The starting design is an antibody Fv that sits on a mostly helical surface of a bacterial GIY-YIG nuclease family protein.

Target: MKRPVIYILSNERNTVLYIGVTSNLIQRVYQHKHKTIRGFSAKYNLTKLVYFETFDDMDNAITREKRLKQWHRRWQERLIGEMNPDWRDLYFDII

Starting design: VH: QITLKESGPTLVKPTQTLTLTCTFSGFSFSTGLIAISWIRQPPGKALEWLASIDPDDRTSNNPSLKSRLTVTKDTSKNQVVLTMTNMDPVDTATYYCARTDPLTASHDAFDVWGQGTLVTVSS VL: DIQMTQSPSSLSTSVGDRVTITCRASQGIYSALAWYQQKPGKAPKLLIYAASKLQSGVASRFSGSGSGTDFTFTISSLQPEDVATYFCQQYLSNQRTFGQGTKLEIK

Backbone model:
Amino acid sequence: MKRPVIYILSNERNTVLYIGVTSNLIQRVYQHKHKTIRGFSAKYNLTKLVYFETFDDMDNAITREKRLKQWHRRWQERLIGEMNPDWRDLYFDII
Amino acid sequence: QITLKESGPTLVKPTQTLTLTCTFSGFSFSTGLIAISWIRQPPGKALEWLASIDPDDRTSNNPSLKSRLTVTKDTSKNQVVLTMTNMDPVDTATYYCARTDPLTASHDAFDVWGQGTLVTVSS
Amino acid sequence: DIQMTQSPSSLSTSVGDRVTITCRASQGIYSALAWYQQKPGKAPKLLIYAASKLQSGVASRFSGSGSGTDFTFTISSLQPEDVATYFCQQYLSNQRTFGQGTKLEIK
Repeated sequence: MKRPVIYILSNERNTVLYIGVTSNLIQRVYQHKHKTIRGFSAKYNLTKLVYFETFDDMDNAITREKRLKQWHRRWQERLIGEMNPDWRDLYFDII
Repeated sequence: QITLKESGPTLVKPTQTLTLTCTFSGFSFSTGLIAISWIRQPPGKALEWLASIDPDDRTSNNPSLKSRLTVTKDTSKNQVVLTMTNMDPVDTATYYCARTDPLTASHDAFDVWGQGTLVTVSS
Repeated sequence: DIQMTQSPSSLSTSVGDRVTITCRASQGIYSALAWYQQKPGKAPKLLIYAASKLQSGVASRFSGSGSGTDFTFTISSLQPEDVATYFCQQYLSNQRTFGQGTKLEIK
């Protein structure tokens, strides 16, 4: 069953982040990796999945995403570090 | 057990500067995503958010009051301090400190509150 | 800023009755809404977060629903200890705003 998920992508050097929400994490990250999605993530080559968080419903996922986008970068880095201290590409753990 | 407690003067004269201290225990404020906020409630009126501070000394202030408010912390004493200048009788309220922990299920809601302290501003 | 309008301002009802309180946001806030209980002379207590999620340790007779701009708080069966003021609060923006509160009393 597909569940609402927020996710964070980075470039290889972890200097630029993208925060998104989807109901199909594997497909969405695949699309980012293969540049089939126009926009910010394609422009800055943001293809490494560094964080994700699942939800029971889409409104809660969107609420979380909106709050995360207001965070200062250091807070986003701390959130990532709680789940993924080594900033590994988590895509290969979920496929 | 997480606790927060407000302390400071209960009576202040108009134009004076109010200094309130929030002393907390039961969690770390040196790292992480926890924020401490100041919120006030005039007698019989709605709660009003005043200011917030995080472990990195990043602050946000209510725009309607921002020039009057300073929030600082002393992590060695587990304290957050609100300073509010030029007090006026309309600032009479119960003042609370409260925390948010975005890593918990409650997200950005205020999950723990202090008991509050009534500050009366009168001549 | 995001204004929160709460209704009713006061309510008097009997033990065992169902209580309903509403809260309206001046703009869409998704589910970024909390409900608090404040007993006389006491600190506020978080009951509901994310519009509908019950805080740990809170009785199951309390519930919340809604999203966007219109939200509802319900006590399924009023108990004597539920006499309090209840208020909503949005946390979509850093500038948190609160409803004016609903004073709940027992007849």

All structures and binding outcomes here are computed, not measured. Numbering is sequential along each chain; antibody residues are marked heavy or light, and unmarked residues are the target's.

Heavy L33 rests against W71, W75, R78 and L79, while heavy D56 forms salt bridges with R74 and R78. The light chain lies along the stretch from D56 to Q70. Both chains meet at R67, which pairs with heavy D108 and hydrogen-bonds to light Y91, L92 and N94.

The first step is light A32S, in CDR-L1, where the alanine only grazes T63. Computed binding goes down. The variant cannot be placed reliably on the target, so its contacts offer no explanation.

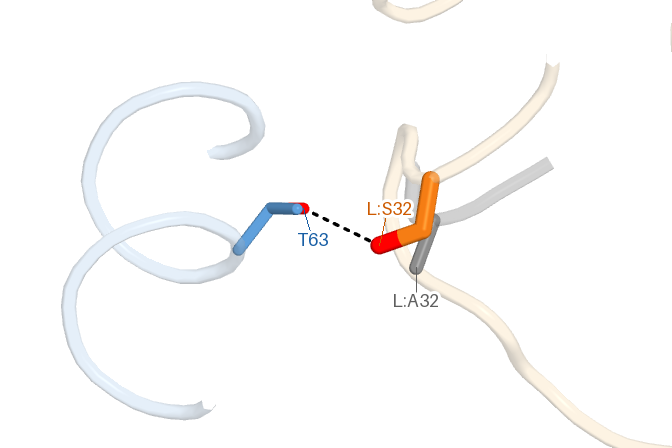
Light A32S is shown beside T63, with the old side chain gray, the new one orange and the target's residues blue. The close-ups each come from a single predicted structure, whose polar contacts are dashed; the discussion ignores those that don't recur across predictions.

In the same loop, light Y30L replaces a tyrosine that lies against I62 and K66. This is predicted to be deleterious, and no dependable pose emerges. Leucine keeps a hydrophobic surface but gives up the ring and hydroxyl, which suggests that hydrophobicity alone is not enough here.

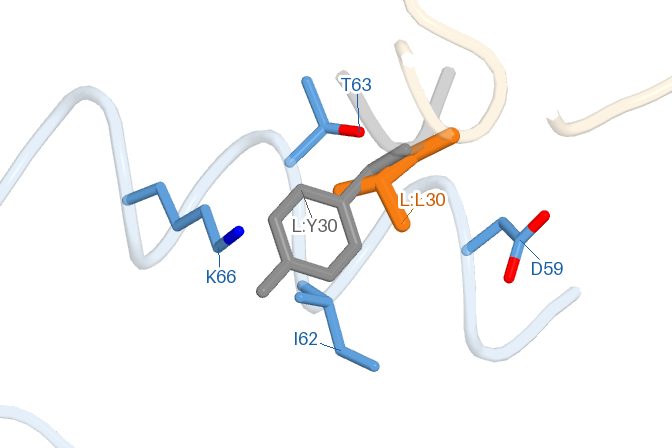
Light Y30L is shown with D59, I62, T63 and K66.

Heavy L33R changes the CDR-H1 leucine that touches W71, W75, R78 and L79. The result is a predicted loss, and the starting sequence remains the working design. The new geometry is uncertain, but a positive charge is plausibly unwelcome among nonpolar side chains and next to R78.

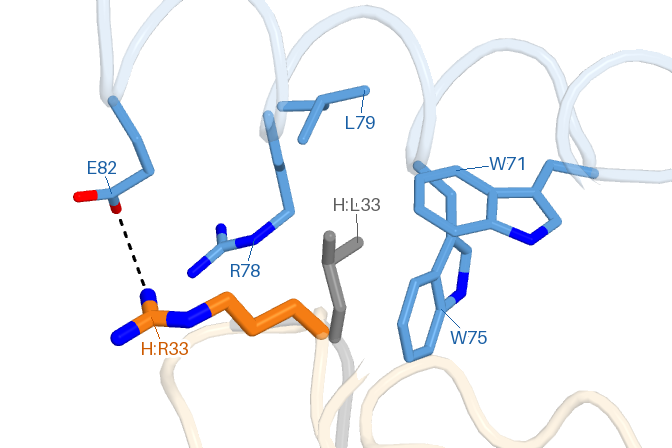
Heavy L33R appears with W71, W75, R78, L79 and E82.

The next step combines two replacements, heavy R58Y/L103K. The arginine, in CDR-H2, contacts and hydrogen-bonds to H72; the leucine, in CDR-H3, leans on E82. Predicted binding is improved, and both enter the working design. Heavy Y58 lies against H72 and R74, while heavy K103 keeps the E82 contact and adds a salt bridge. Elsewhere, heavy A35 and heavy P102 reach W75, and light Y30 reaches T63. The pair probably improves the match of charges, removing a cation near R74 and adding one beside E82, but neither replacement can be credited alone.

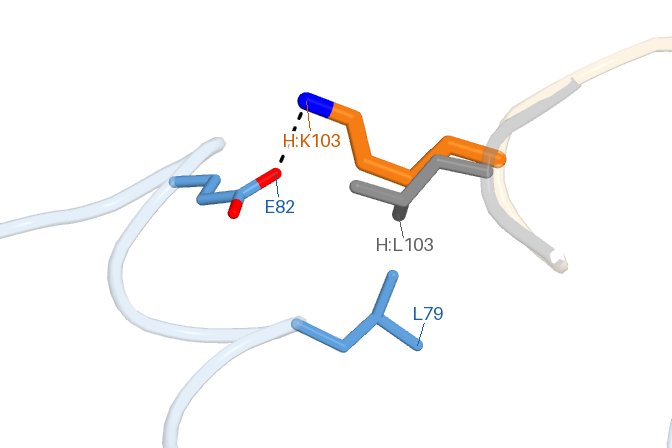
Heavy L103K is shown with L79 and E82.

Heavy K103D reverses the charge of the lysine now bridged to E82. Predicted binding is reduced, so the lysine stays. The aspartate puts one carboxylate close to another, and the likely cause is repulsion where there had been attraction.

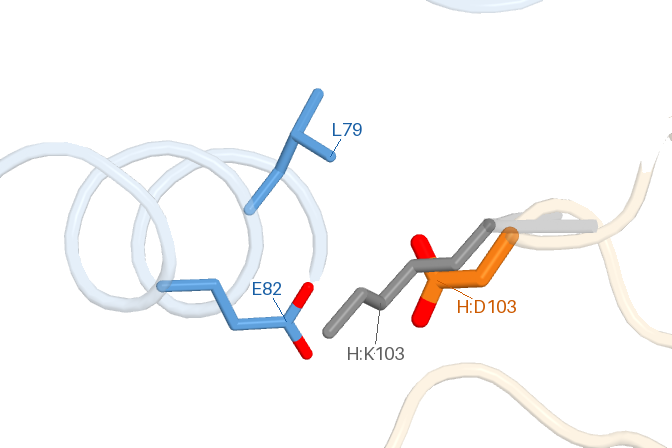
Heavy K103D is drawn beside L79 and E82.

Light Y30N replaces the tyrosine that now spans I62, T63 and K66. The change is expected to hurt and is not kept. Asparagine still touches T63 and K66, and even hydrogen-bonds to K66, but it lets go of I62; heavy P102 also loses W75. A new hydrogen bond apparently does not repay the loss of the broad ring surface.

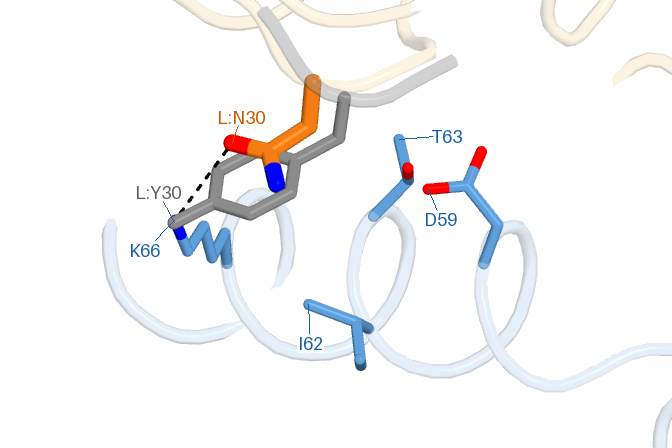
Light Y30N appears with D59, I62, T63 and K66.

In CDR-L3, light S93P replaces a serine that makes only glancing contact with R67. Computed binding goes down sharply, and the variant has no trustworthy pose. The reason may lie in the backbone: light Y91 and L92 use their main chains to bond to R67, and light N94 bonds to it too. Proline restricts backbone angles and removes an amide hydrogen, so it could disturb this whole arrangement. The serine is retained.

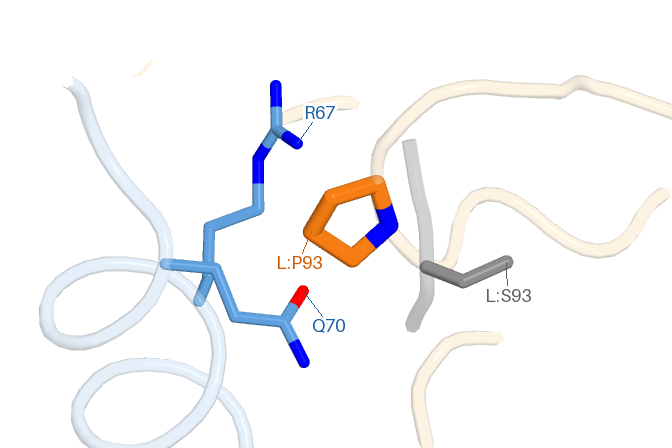
Light S93P is shown with R67 and Q70.

Light S31Y enlarges a CDR-L1 serine that hydrogen-bonds to D59 and has a backbone hydrogen bond with T63. A predicted loss follows, leaving the working design as it was. The tyrosine still bonds to D59 and presses against D59 and T63, and heavy Y58 gains W75. However, the backbone bond with T63 disappears, as do the bond from light S67 to D59 and the contacts of heavy A35 and P102 with W75. The added bulk may shift how both chains are seated.

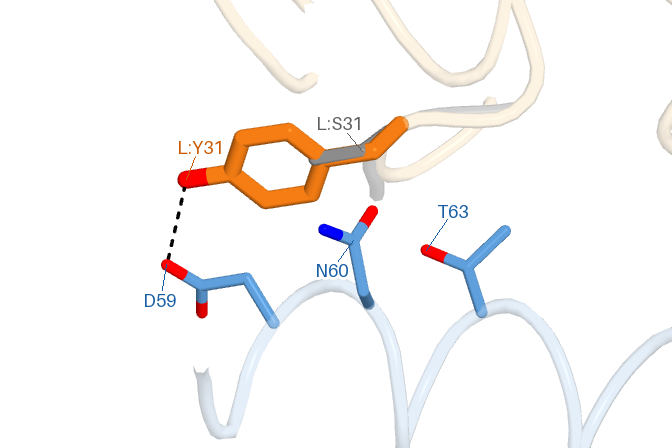
Light S31Y is drawn with D59, N60 and T63.

Heavy Y58I/H107K replaces the tyrosine lying against H72 and R74 together with a CDR-H3 histidine that rests on R64. Predicted binding is essentially unchanged, and the pair is not carried forward. The isoleucine touches H72, R74 and W75, whereas the lysine finds no lasting partner. Heavy A35 and P102 lose W75, and light S67 loses its bond to D59. Gains and losses may cancel, or both positions may be tolerant; this step cannot tell which.

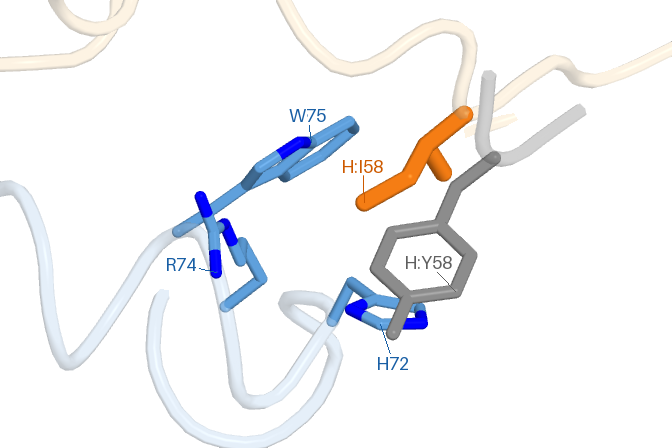
Heavy Y58I appears with H72, R74 and W75.

Heavy P102H changes a CDR-H3 proline that sits against W71 and W75 and makes a backbone hydrogen bond with R64. Computed binding goes up, and the histidine joins the working design. It keeps the same partners, while heavy K103 gains a backbone bond with R64 and heavy A105 settles against that arginine. Some close contacts lapse: heavy A35 with W75, heavy D108 with R67 (their salt bridge survives), and light Y30 with T63. The imidazole ring may suit the tryptophans, or removing proline may let the loop fit better around R64.

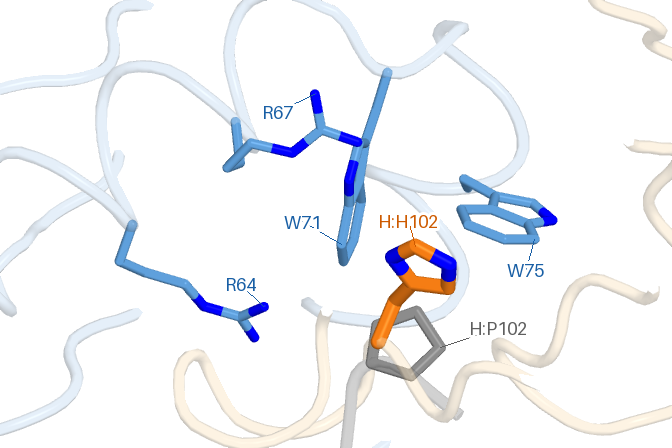
Heavy P102H is shown with R64, R67, W71 and W75.

Further along that loop, heavy A105V replaces an alanine now touching F55 and R64. It is predicted to be neutral, and the alanine stays. Valine leaves both partners and merely brushes E53, while heavy H107 comes against R64, which may compensate.

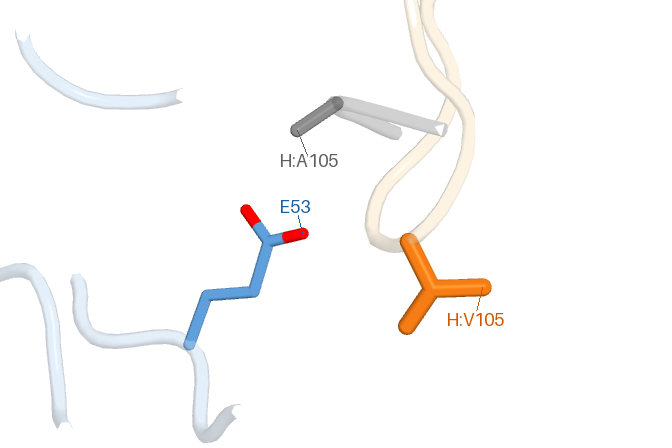
Heavy A105V is drawn near E53, with the old binder laid onto the new pose.

Heavy L33F puts a ring in place of the leucine that contacts W71, W75, R78 and L79. This brings a predicted gain and is adopted. Phenylalanine keeps all those partners and extends to E82, and neighbouring heavy G32 gains a backbone hydrogen bond with W75. Read alongside the arginine variant, the result suggests that this patch favors a large nonpolar side chain, with an aromatic ring covering it more fully than leucine.

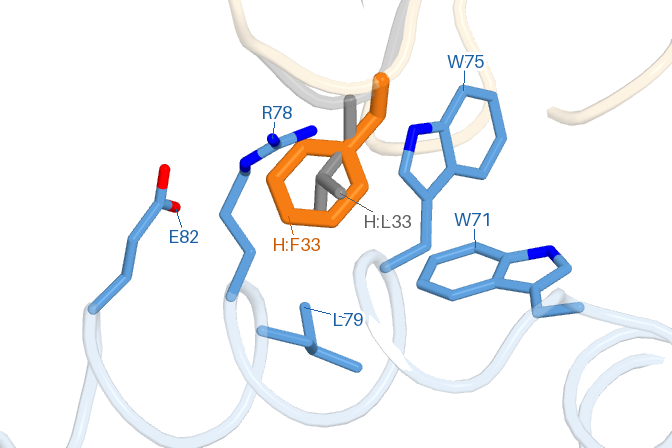
Heavy L33F appears with W71, W75, R78, L79 and E82.

In CDR-L2, light K53S shortens a lysine that forms a salt bridge with D56. Computed binding stays about level, and the working design keeps the lysine. The serine has no stable contact with the target. The bridge therefore seems to contribute little, as is common when water competes for an ion pair.

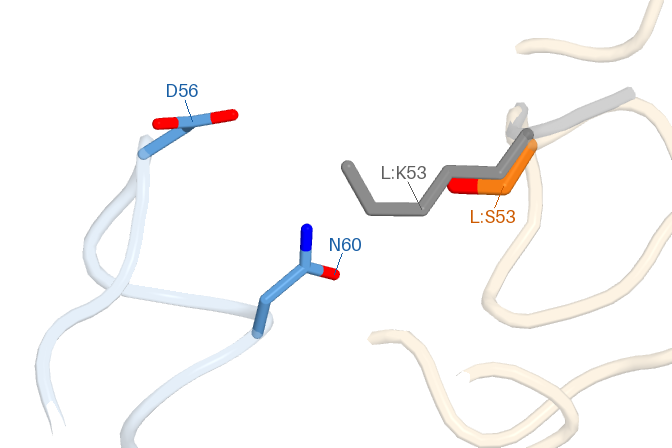
Light K53S is shown with D56 and N60.

Light Y30A trims the tyrosine, currently against I62 and K66, to a methyl group. Predicted binding is reduced, and the tyrosine is retained. Alanine touches only T63. Since leucine and asparagine also fall short, the reach and flat surface of the tyrosine probably matter, although its ring and hydroxyl are not tested separately.

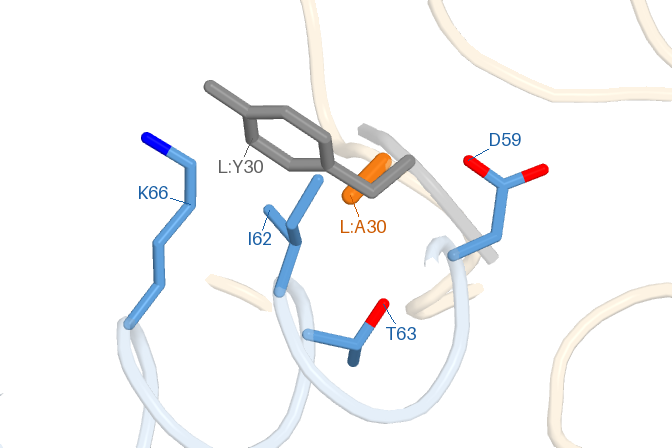
Light Y30A is drawn with D59, I62, T63 and K66.

Heavy D108T removes the charge from the CDR-H3 aspartate paired with R67. The replacement is predicted to be deleterious and is set aside. Threonine scarcely reaches R67, and a new contact between heavy H107 and R64 does not make up the difference. This salt bridge may matter because R67 also lies near the positive light R96, where a carboxylate would ease the repulsion.

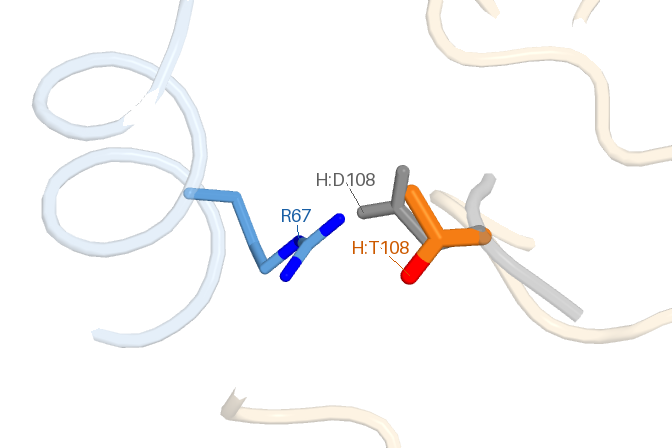
Heavy D108T is shown beside R67.

The best design overall carries heavy L33F/R58Y/P102H/L103K with an unchanged light chain. Its predicted binding is greatly improved over the start, although the modelled interface is only moderately certain.

Final design: VH: QITLKESGPTLVKPTQTLTLTCTFSGFSFSTGFIAISWIRQPPGKALEWLASIDPDDYTSNNPSLKSRLTVTKDTSKNQVVLTMTNMDPVDTATYYCARTDHKTASHDAFDVWGQGTLVTVSS VL: DIQMTQSPSSLSTSVGDRVTITCRASQGIYSALAWYQQKPGKAPKLLIYAASKLQSGVASRFSGSGSGTDFTFTISSLQPEDVATYFCQQYLSNQRTFGQGTKLEIK

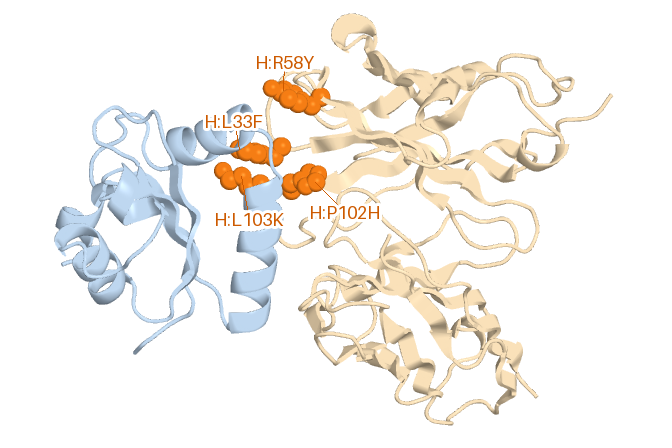
The whole final complex is shown with the target pale blue, the binder pale orange and the side chains that differ from the start as orange spheres.

For this target, the predictions favor rings against W71 and W75: phenylalanine at heavy 33 and histidine at heavy 102. They also favor complementary charges, with aspartate at heavy 108 for R67 and lysine at heavy 103 for E82. Heavy D56 pairs with R74 and R78 in both the starting and final models, but is untested. Tyrosine at heavy 58 fits beside H72, though it is only ever varied together with another position. On the light chain, the predictions prefer tyrosine at 30, across I62 and K66, followed by the small serine at 31 and alanine at 32. Light 53 and heavy 105 appear more tolerant.

The changes to avoid, by the same predictions, are arginine at heavy 33, an acid facing E82, loss of the acid beside R67, a smaller residue at light 30, a bulky one at light 31 and serine at light 32. The largest predicted loss comes from proline at light 93, within the loop that holds R67.